# Shaping an antibody against sporulation initiation phosphotransferase F

The target is sporulation initiation phosphotransferase F from Nitrososphaeria, or possibly one domain of it. Its binding site combines a hydrophobic patch with charged helix and loop residues, and the binder is an antibody Fv.

Target sequence: MSSSSDKSIIIVDDEIELADLFKEFLKKEGFNAISFTDPIMALEYFRETSGKHSLIITDMRMPDINGIDLAKNIREINNEIKIFLMTAFDAKDLKDHENFKIARIDRIIQKPIRFPDLREMINDAWKK

Starting design: VH: EVQLVESGGGLVQPGGSLRLSCAASGFTFSRKNMNWVRQAPGKGLEWVGQIMSKDLGSTTHYAESVKGRFTISRDDSKNSLYLQMNSLKTEDTAVYYCARGFSSLFIISYWGQGTTVTVSS VL: DIVMTQTPLSLSVTPGQPASISCKSSQSRLHNGDNTFRNWVLQKPGQSPQRLIYEYSIRASGVPDRFSGSGSGTDFTLKISRVEAEDVGVYYCMQSSPTSTFGQGTKLEIK

Modelled complex:
């Protein structure tokens, strides 16, 4: 049996070059990573594979469905997966979003993002 | 699909002023950090400055060699980046490139074709 | 006051042979939460600069796998496993943060 799924991460970011860069960084760090630029496709993929992933990292601002709304839909499928949200704005502005409480975001990652900090956040999330 | 087209270069006397423009297409301009980089004839690349995305407050940073003389601005409604150059010196003679960064990282990814500025008497 | 030092400044390589370019940053410490990236940029003759390698080792889209990067901290290296004629140009290392700095450039030529 493959052991690679133990640390599998989904990345959702509509900026393809950035999504690819995050995916390659995570692979360099020893994680399995798959990226999506379309949050609807990510959600469909997750419905088929929800038990194989331990973390979703999503950007807040995307066309059609934002990161908080994506997280809400993920919670309808899997209530235990860790969800990180990347944003340029203050965390308190996000708390006014109507689906923020339902989304239960485990970490808000403030932009600009630092790769050593991202590695630390991921490792901390998996210790719990 | 990403396109960056610089314009506004030309010949100017020392002490003069010039304004460069960069027209952007093929991406969401307001979400990207934008940079100016120059290259003097026969020399290497020199970073001039950046302006951060709208979401990050359009904050600017400059190389010490141009601080106080150059001003970077952006007009997100026109997908345009600008460089206002004042008190020009002969050492400002260069090809000036518009360059696009990522939305959330300080990395330069795409480059324009450049516009030539010549500062001489 | 960051200086990026490239070695060598000029390199002449027989086609099919490897090439290696080193870069050293003078900085010892920036500030808390260092958000500094180490990158490689290529400028082919008569062309604008183009992205090559991000953050020590991540190839930009469309870059052939014969290009590789490595390093950590202030020291990093670009390698080309088999140089081809299309690889001629000037290679710049750079450090990017809220402010950015380029190395002097390394001119790669075919022997």
């Amino acid at each position: 049996m493959s052991s690679s799924s133990d640390k599998s991460i989904i990345i959702v970011d509509d900026e393809i070059e950035l999504a690819d860069l995050f995916k390659e960084f995570l692979k360099k760090e020893g994680f399995n990573a798959i990226s999506f630029t379309d949050p609807i496709m990510a959600l469909e993929y997750f419905r088929e594979t929800s038990g194989k992933h331990s973390l979703i990292i999503t950007d807040m601002r995307m066309p059609d469905i934002n990161g908080i709304d994506l997280a809400k839909n993920i919670r309808e499928i899997n209530n235990e997966i860790k969800i990180f949200l990347m944003t340029a704005f203050d965390a308190k502005d996000l708390k006014d979003h109507e689906n923020f409480k339902i989304a239960r975001i485990d970490r808000i990652i403030q932009k600009p993002i630092r790769f050593p900090d991202l590695r630390e956040m991921i490792n901390d999330a998996w210790k719990k | 699909e990403v396109q960056l087209v610089e314009s506004g270069g030309g010949l100017v006397q020392p002490g003069g002023s010039l304004r460069l423009s960069c027209a952007a297409s093929g991406f969401t301009f307001s979400r990207k950090n934008m940079n100016w980089v120059r290259q003097a004839p026969g020399k290497g690349l020199e970073w001039v400055g950046q302006i951060m995305s709208k979401d990050l407050g359009s904050t600017t940073h400059y190389a010490e060699s141009v601080k106080g003389r150059f001003t970077i601005s952006r007009d997100d409604s026109k997908n345009s980046l600008y460089l206002q150059m004042n008190s020009l010196k002969t050492e400002d003679t260069a090809v000036y490139y518009c360059a696009r960064g990522f939305s959330s990282l300080f990395i330069i990814s795409y480059w324009g074709q450049g516009t030539t500025v010549t500062v001489s008497s | 006051d960051i200086v990026m030092t490239q070695t060598p400044l000029s390199l002449s390589v027989t086609p099919g042979q490897p090439a290696s370019i080193s870069c050293k940053s003078s900085q010892s410490r920036l500030h808390n939460g260092d958000n500094t990236f180490r990158n490689w940029v290529l400028q082919k003759p008569g062309q604008s600069p183009q992205r090559l390698i991000y953050e020590y080792s991540i190839r930009a889209s469309g870059v052939p796998d014969r290009f590789s990067g490595s390093g950590s901290g202030t020291d990093f290296t670009l390698k080309i496993s088999r140089v081809e004629a299309e690889d001629v140009g000037v290679y710049y290392c750079m450090q990017s943060s809220p402010t950015s700095t380029f190395g002097q450039g390394t001119k790669l030529e075919i022997k």

Antibody residues carry H: or L: for the heavy or light chain and are numbered sequentially along each. Unprefixed residues belong to the target. Its patch includes Leu18, Leu21, Ile113 and Phe115, flanked by acidic Asp14, Glu15 and Glu17 and basic Lys111 and Arg114.

All structures and effects on binding here come from computation, not experiment. Each round applies swaps to the working design, the best so far.

## The hydrophobic patch and its rim

Round 1 tries H:D55P + H:L105F + L:N35S. H:Asp55 forms a salt bridge with Arg61, H:Leu105 sits on the patch, and L:Asn35 touches Arg114. The variant is far less likely to bind, by the model. No reliable pose emerges, so crowding by phenylalanine and loss of the salt bridge are only possible explanations.

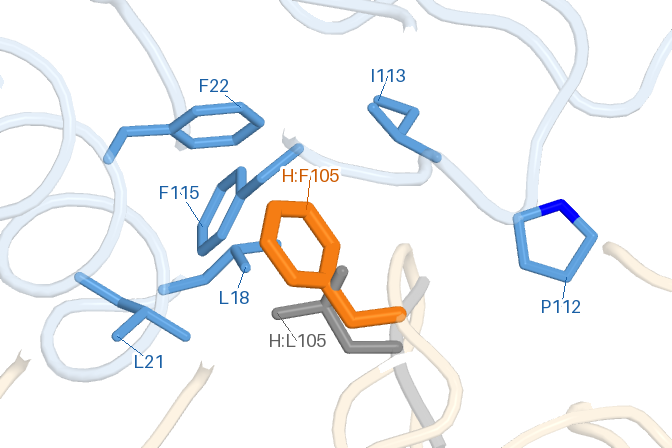
H:L105F beside Leu18, Leu21, Ile113 and Phe115, with the old side chain gray, the new one orange and target residues blue. Only one of the repeated predictions is pictured each time, with dashes for its possible hydrogen bonds; the text goes by what most predictions agree on, which may be fewer bonds.

Round 2 makes H:S104I + H:F106Y + L:E55F. H:Ser104 touches Lys111 and pairs backbones with Ile113, while H:Phe106 meets Pro112 and L:Glu55 meets Phe115. The set is predicted to destabilize the complex severely. The antibody cannot be placed with confidence; perhaps branched isoleucine obstructs the close backbone pairing.

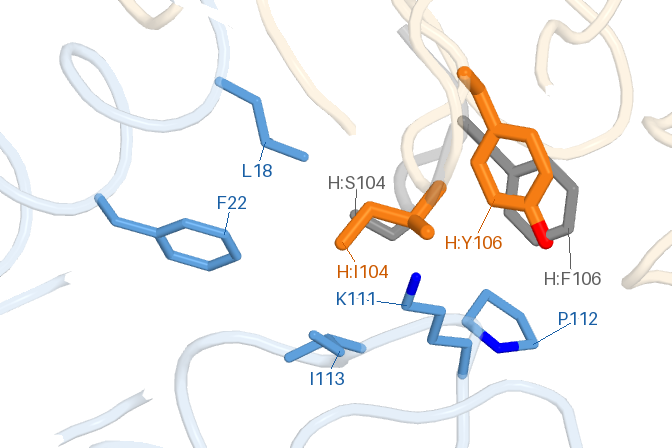
H:S104I + H:F106Y near Lys111, Pro112 and Ile113.

Round 3 brings H:L105V + L:F37Y. H:Leu105 contacts Leu18, Leu21, Ile113 and Phe115, and L:Phe37 also leans on Phe115. The pair is expected to enhance affinity greatly and enters the working design. H:Val105 keeps Leu18 and Phe115, while L:Tyr37 lies against Arg114 and Phe115 and hydrogen-bonds to the Ile113 backbone. The added hydroxyl plausibly anchors the ring, though either swap could contribute.

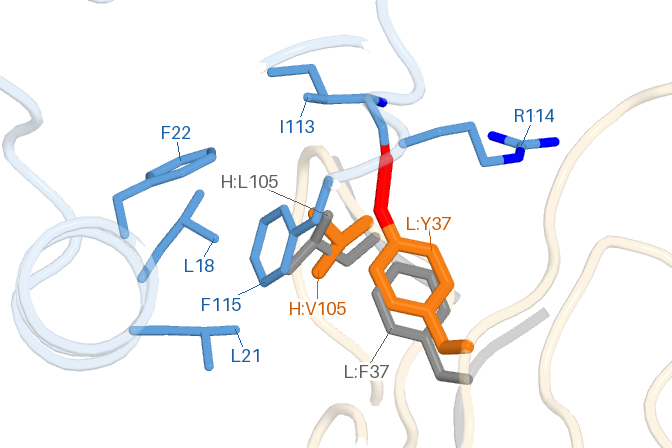
H:L105V + L:F37Y with Leu18, Ile113, Arg114 and Phe115.

## The stretch from Pro112 to Pro116

Round 4 tests L:N35E + L:Y37K. L:Asn35 touches Pro116 and bonds to Arg114 through its own backbone, and L:Tyr37 spans Ile113 to Phe115. This design is predicted to bind much more weakly. L:Glu35 only grazes the target, L:Lys37 lands near Arg114, and H:Val105 loses Leu18. Lost packing and repulsion between positive charges probably both hurt.

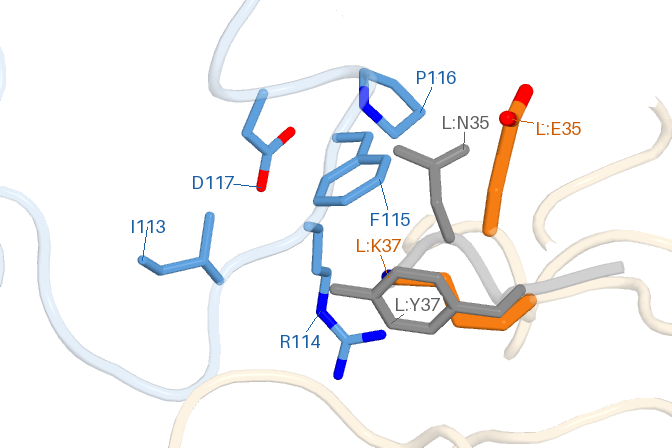
L:N35E + L:Y37K along Ile113 to Asp117.

Round 5 combines H:F106L + L:Y37K + L:E55T. H:Phe106 rests on Pro112 and Arg114, L:Tyr37 holds the Ile113 backbone, and L:Glu55 touches Phe115. A far weaker binder is expected. H:Leu106 keeps Pro112 and L:Thr55 keeps Phe115, but L:Lys37 finds no lasting partner. A new salt bridge from H:Arg100 to Glu15 apparently cannot make up for the missing aromatic contacts.

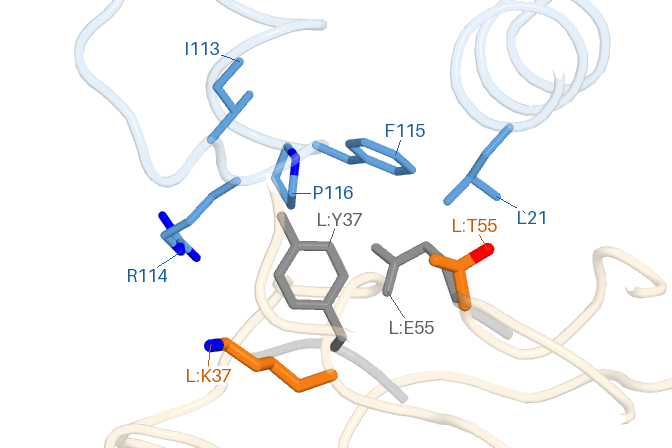
L:Y37K + L:E55T around Ile113, Arg114 and Phe115.

In round 6, H:K32R + H:F106P changes a lysine paired with Glu15 and the ring on Pro112 and Arg114. The swaps are expected to reduce affinity sharply. H:Arg32 preserves the salt bridge and adds packing, whereas H:Pro106 hardly reaches the target. Proline is the likelier culprit, since it removes the aromatic ring and constrains the loop.

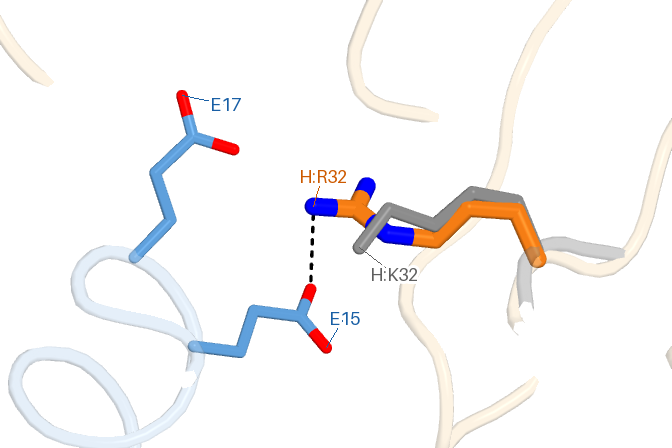
H:K32R beside Glu15 and Glu17.

## Between Leu18 and Phe115

Round 7 applies H:V105I + L:Y37F to the valine on Leu18 and Phe115 and the tyrosine bonded to Ile113. Much weaker binding is predicted. H:Ile105 has the same partners as valine, but L:Phe37 retains only Phe115. That points to the value of the hydroxyl, although isoleucine's extra bulk may matter too.

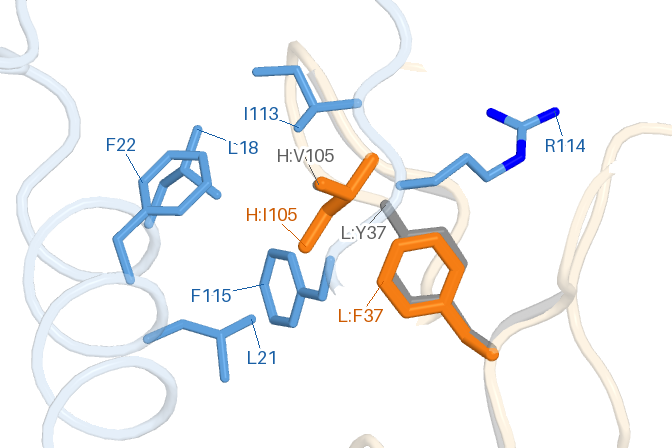
H:V105I + L:Y37F with Leu18, Ile113, Arg114 and Phe115.

Round 8 tries H:V105T + H:F106S, replacing residues that cover Leu18 and Phe115, and Pro112 and Arg114, respectively. By the model, binding becomes far less likely. There is no dependable structure to inspect, but small polar side chains would presumably cover this largely greasy surface poorly.

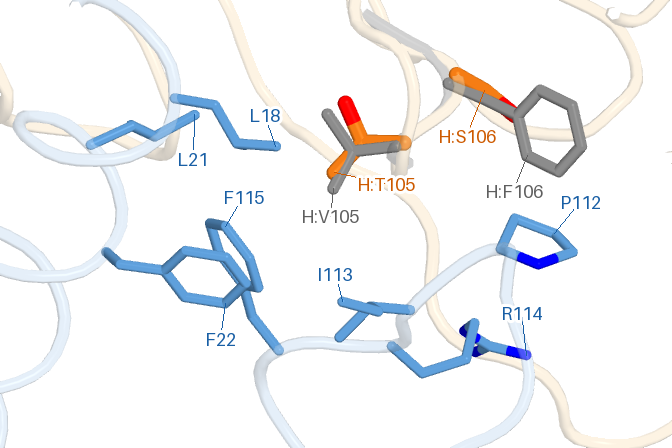
H:V105T + H:F106S near Leu18, Pro112, Arg114 and Phe115.

## The helix carrying Glu17 and Leu21

Round 9 makes H:F102M + H:Y110K + L:Y37D. H:Phe102 lies on Glu17 and Leu18, H:Tyr110 hydrogen-bonds to Glu17, and L:Tyr37 to the Ile113 backbone. Predicted affinity is about unchanged, so the working design stays. H:Met102 touches Glu17 and Leu21, H:Lys110 has no stable contact, and L:Asp37 bonds to the Phe115 backbone. New contacts elsewhere, including H:Ile107 on Phe115 and L:Asn35 with Asp117, may offset the losses.

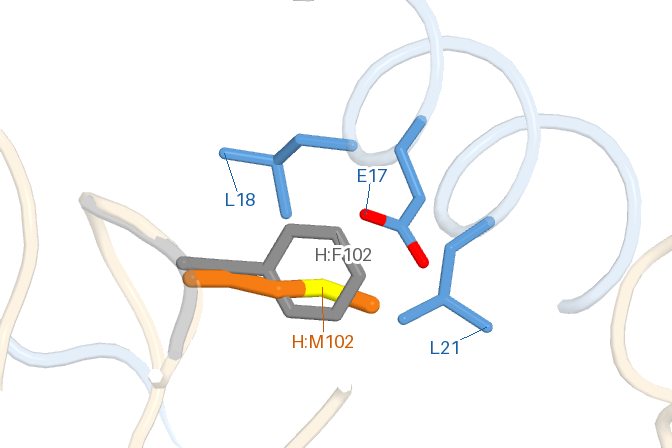
H:F102M against Glu17, Leu18 and Leu21.

Round 10 pairs H:I107N + L:E55V. H:Ile107 just brushes Leu21, and L:Glu55 rests against Phe115. The pair is predicted to destabilize the complex greatly. No trustworthy pose results, and the modest original contacts do not explain so large a loss.

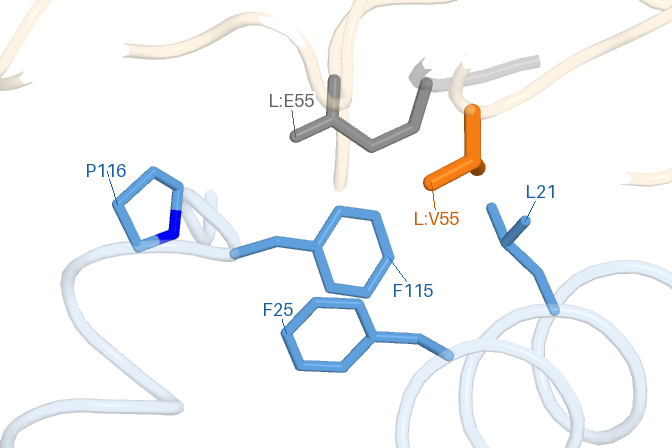
L:E55V near Leu21, Phe25 and Phe115.

## Around Asp14 and Arg61

Round 11 tests H:D55I + H:F102N + L:N35L. H:Asp55 pairs with Arg61, H:Phe102 covers Glu17 and Leu18, and L:Asn35 meets Arg114 and Pro116. The result is expected to be a much weaker binder. Its placement is uncertain, but giving up a salt bridge and an aromatic surface together is a plausible cause.

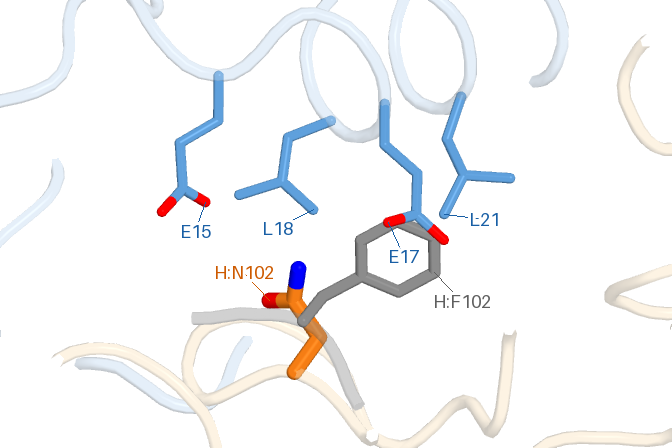
H:F102N beside Glu15, Glu17, Leu18 and Leu21.

Round 12 brings H:R31T + H:F106P. H:Arg31 forms salt bridges with Asp14 and Asp59 and bonds to the Arg61 backbone, while H:Phe106 sits on Pro112 and Arg114. Expected affinity falls steeply. H:Thr31 merely skims Arg61, H:Pro106 skims Pro112, and H:Val105 loses Leu18. Short, neutral threonine cannot replace arginine's charge pairing, though proline may share the blame.

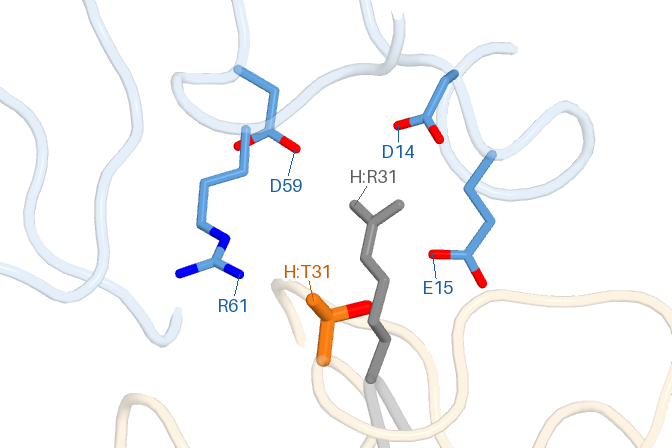
H:R31T with Asp14, Asp59 and Arg61.

## The edges at Ala88 and Pro116

Round 13 combines H:K32R + H:M52L + H:L56F. H:Lys32 pairs with Glu15, H:Met52 has no persistent target contact, and H:Leu56 touches Lys111. The variant is predicted to bind more tightly and becomes the working design. H:Arg32 adds packing to its salt bridge, H:Leu52 remains without a partner, and H:Phe56 spreads across Ala88, Lys111 and Pro112. Broader packing may explain the gain, even though H:Tyr110 loses its hydrogen bond to Glu17.

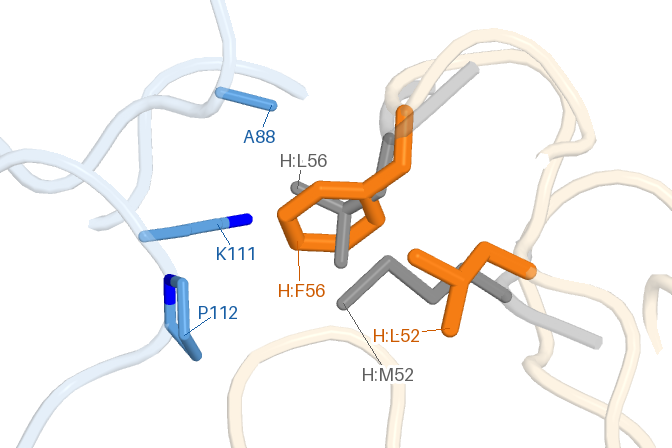
H:M52L + H:L56F with Ala88, Lys111 and Pro112.

Round 14 tries H:F56E + L:N35Y. H:Phe56 covers Ala88, Lys111 and Pro112, and L:Asn35 contacts Arg114 and Pro116. This design is predicted to bind about as tightly and is not carried forward. H:Glu56 makes only glancing contact, while L:Tyr35 lies against Arg114 and Pro116. Packing gained at one edge may balance packing lost at the other.

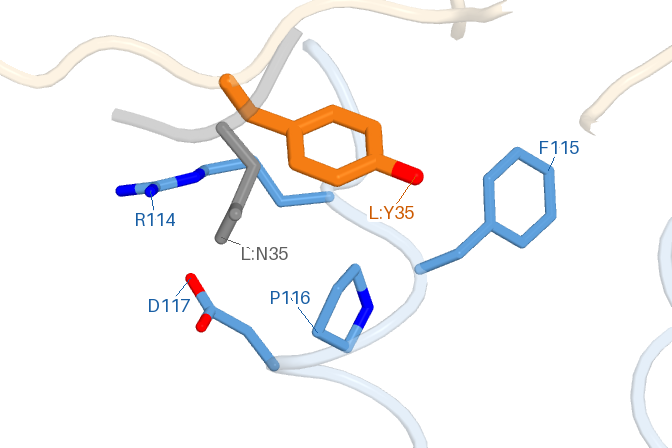
L:N35Y along Arg114 to Asp117.

## What this target wants

The best design overall carries H:K32R + H:M52L + H:L56F + H:L105V + L:F37Y, from rounds 3 and 13. It has a confidently modelled interface and is expected to be a far stronger binder than the start.

Final design: VH: EVQLVESGGGLVQPGGSLRLSCAASGFTFSRRNMNWVRQAPGKGLEWVGQILSKDFGSTTHYAESVKGRFTISRDDSKNSLYLQMNSLKTEDTAVYYCARGFSSVFIISYWGQGTTVTVSS VL: DIVMTQTPLSLSVTPGQPASISCKSSQSRLHNGDNTYRNWVLQKPGQSPQRLIYEYSIRASGVPDRFSGSGSGTDFTLKISRVEAEDVGVYYCMQSSPTSTFGQGTKLEIK

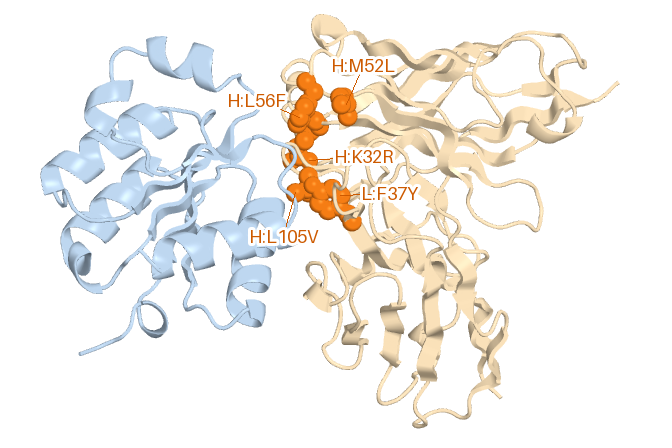
The whole final complex, with the target pale blue, the binder pale orange and side chains that differ from the start as orange spheres.

The predictions favor a hydrophobic center, with compact H:Val105 on Leu18 and Phe115, H:Phe106 on Pro112, and phenylalanine or perhaps methionine at H:102. Beside it, they favor hydrogen bonds to the target's backbone, from small H:Ser104 and from L:Tyr37. Aspartate at L:37 also reaches backbone and breaks even in one combination.

Around the rim, they favor complementary charges: H:Arg31 for Asp14 and Asp59, a basic H:32 for Glu15, L:Arg51 for Glu17, and H:Asp55 for Arg61. A ring at H:56 fits well but appears replaceable.

The predictions argue against lysine at L:37, bulkier or polar replacements for H:Val105, replacing H:Phe106, and removing the rim's salt bridges. Because no swap is tested alone, each preference is inferred from combinations.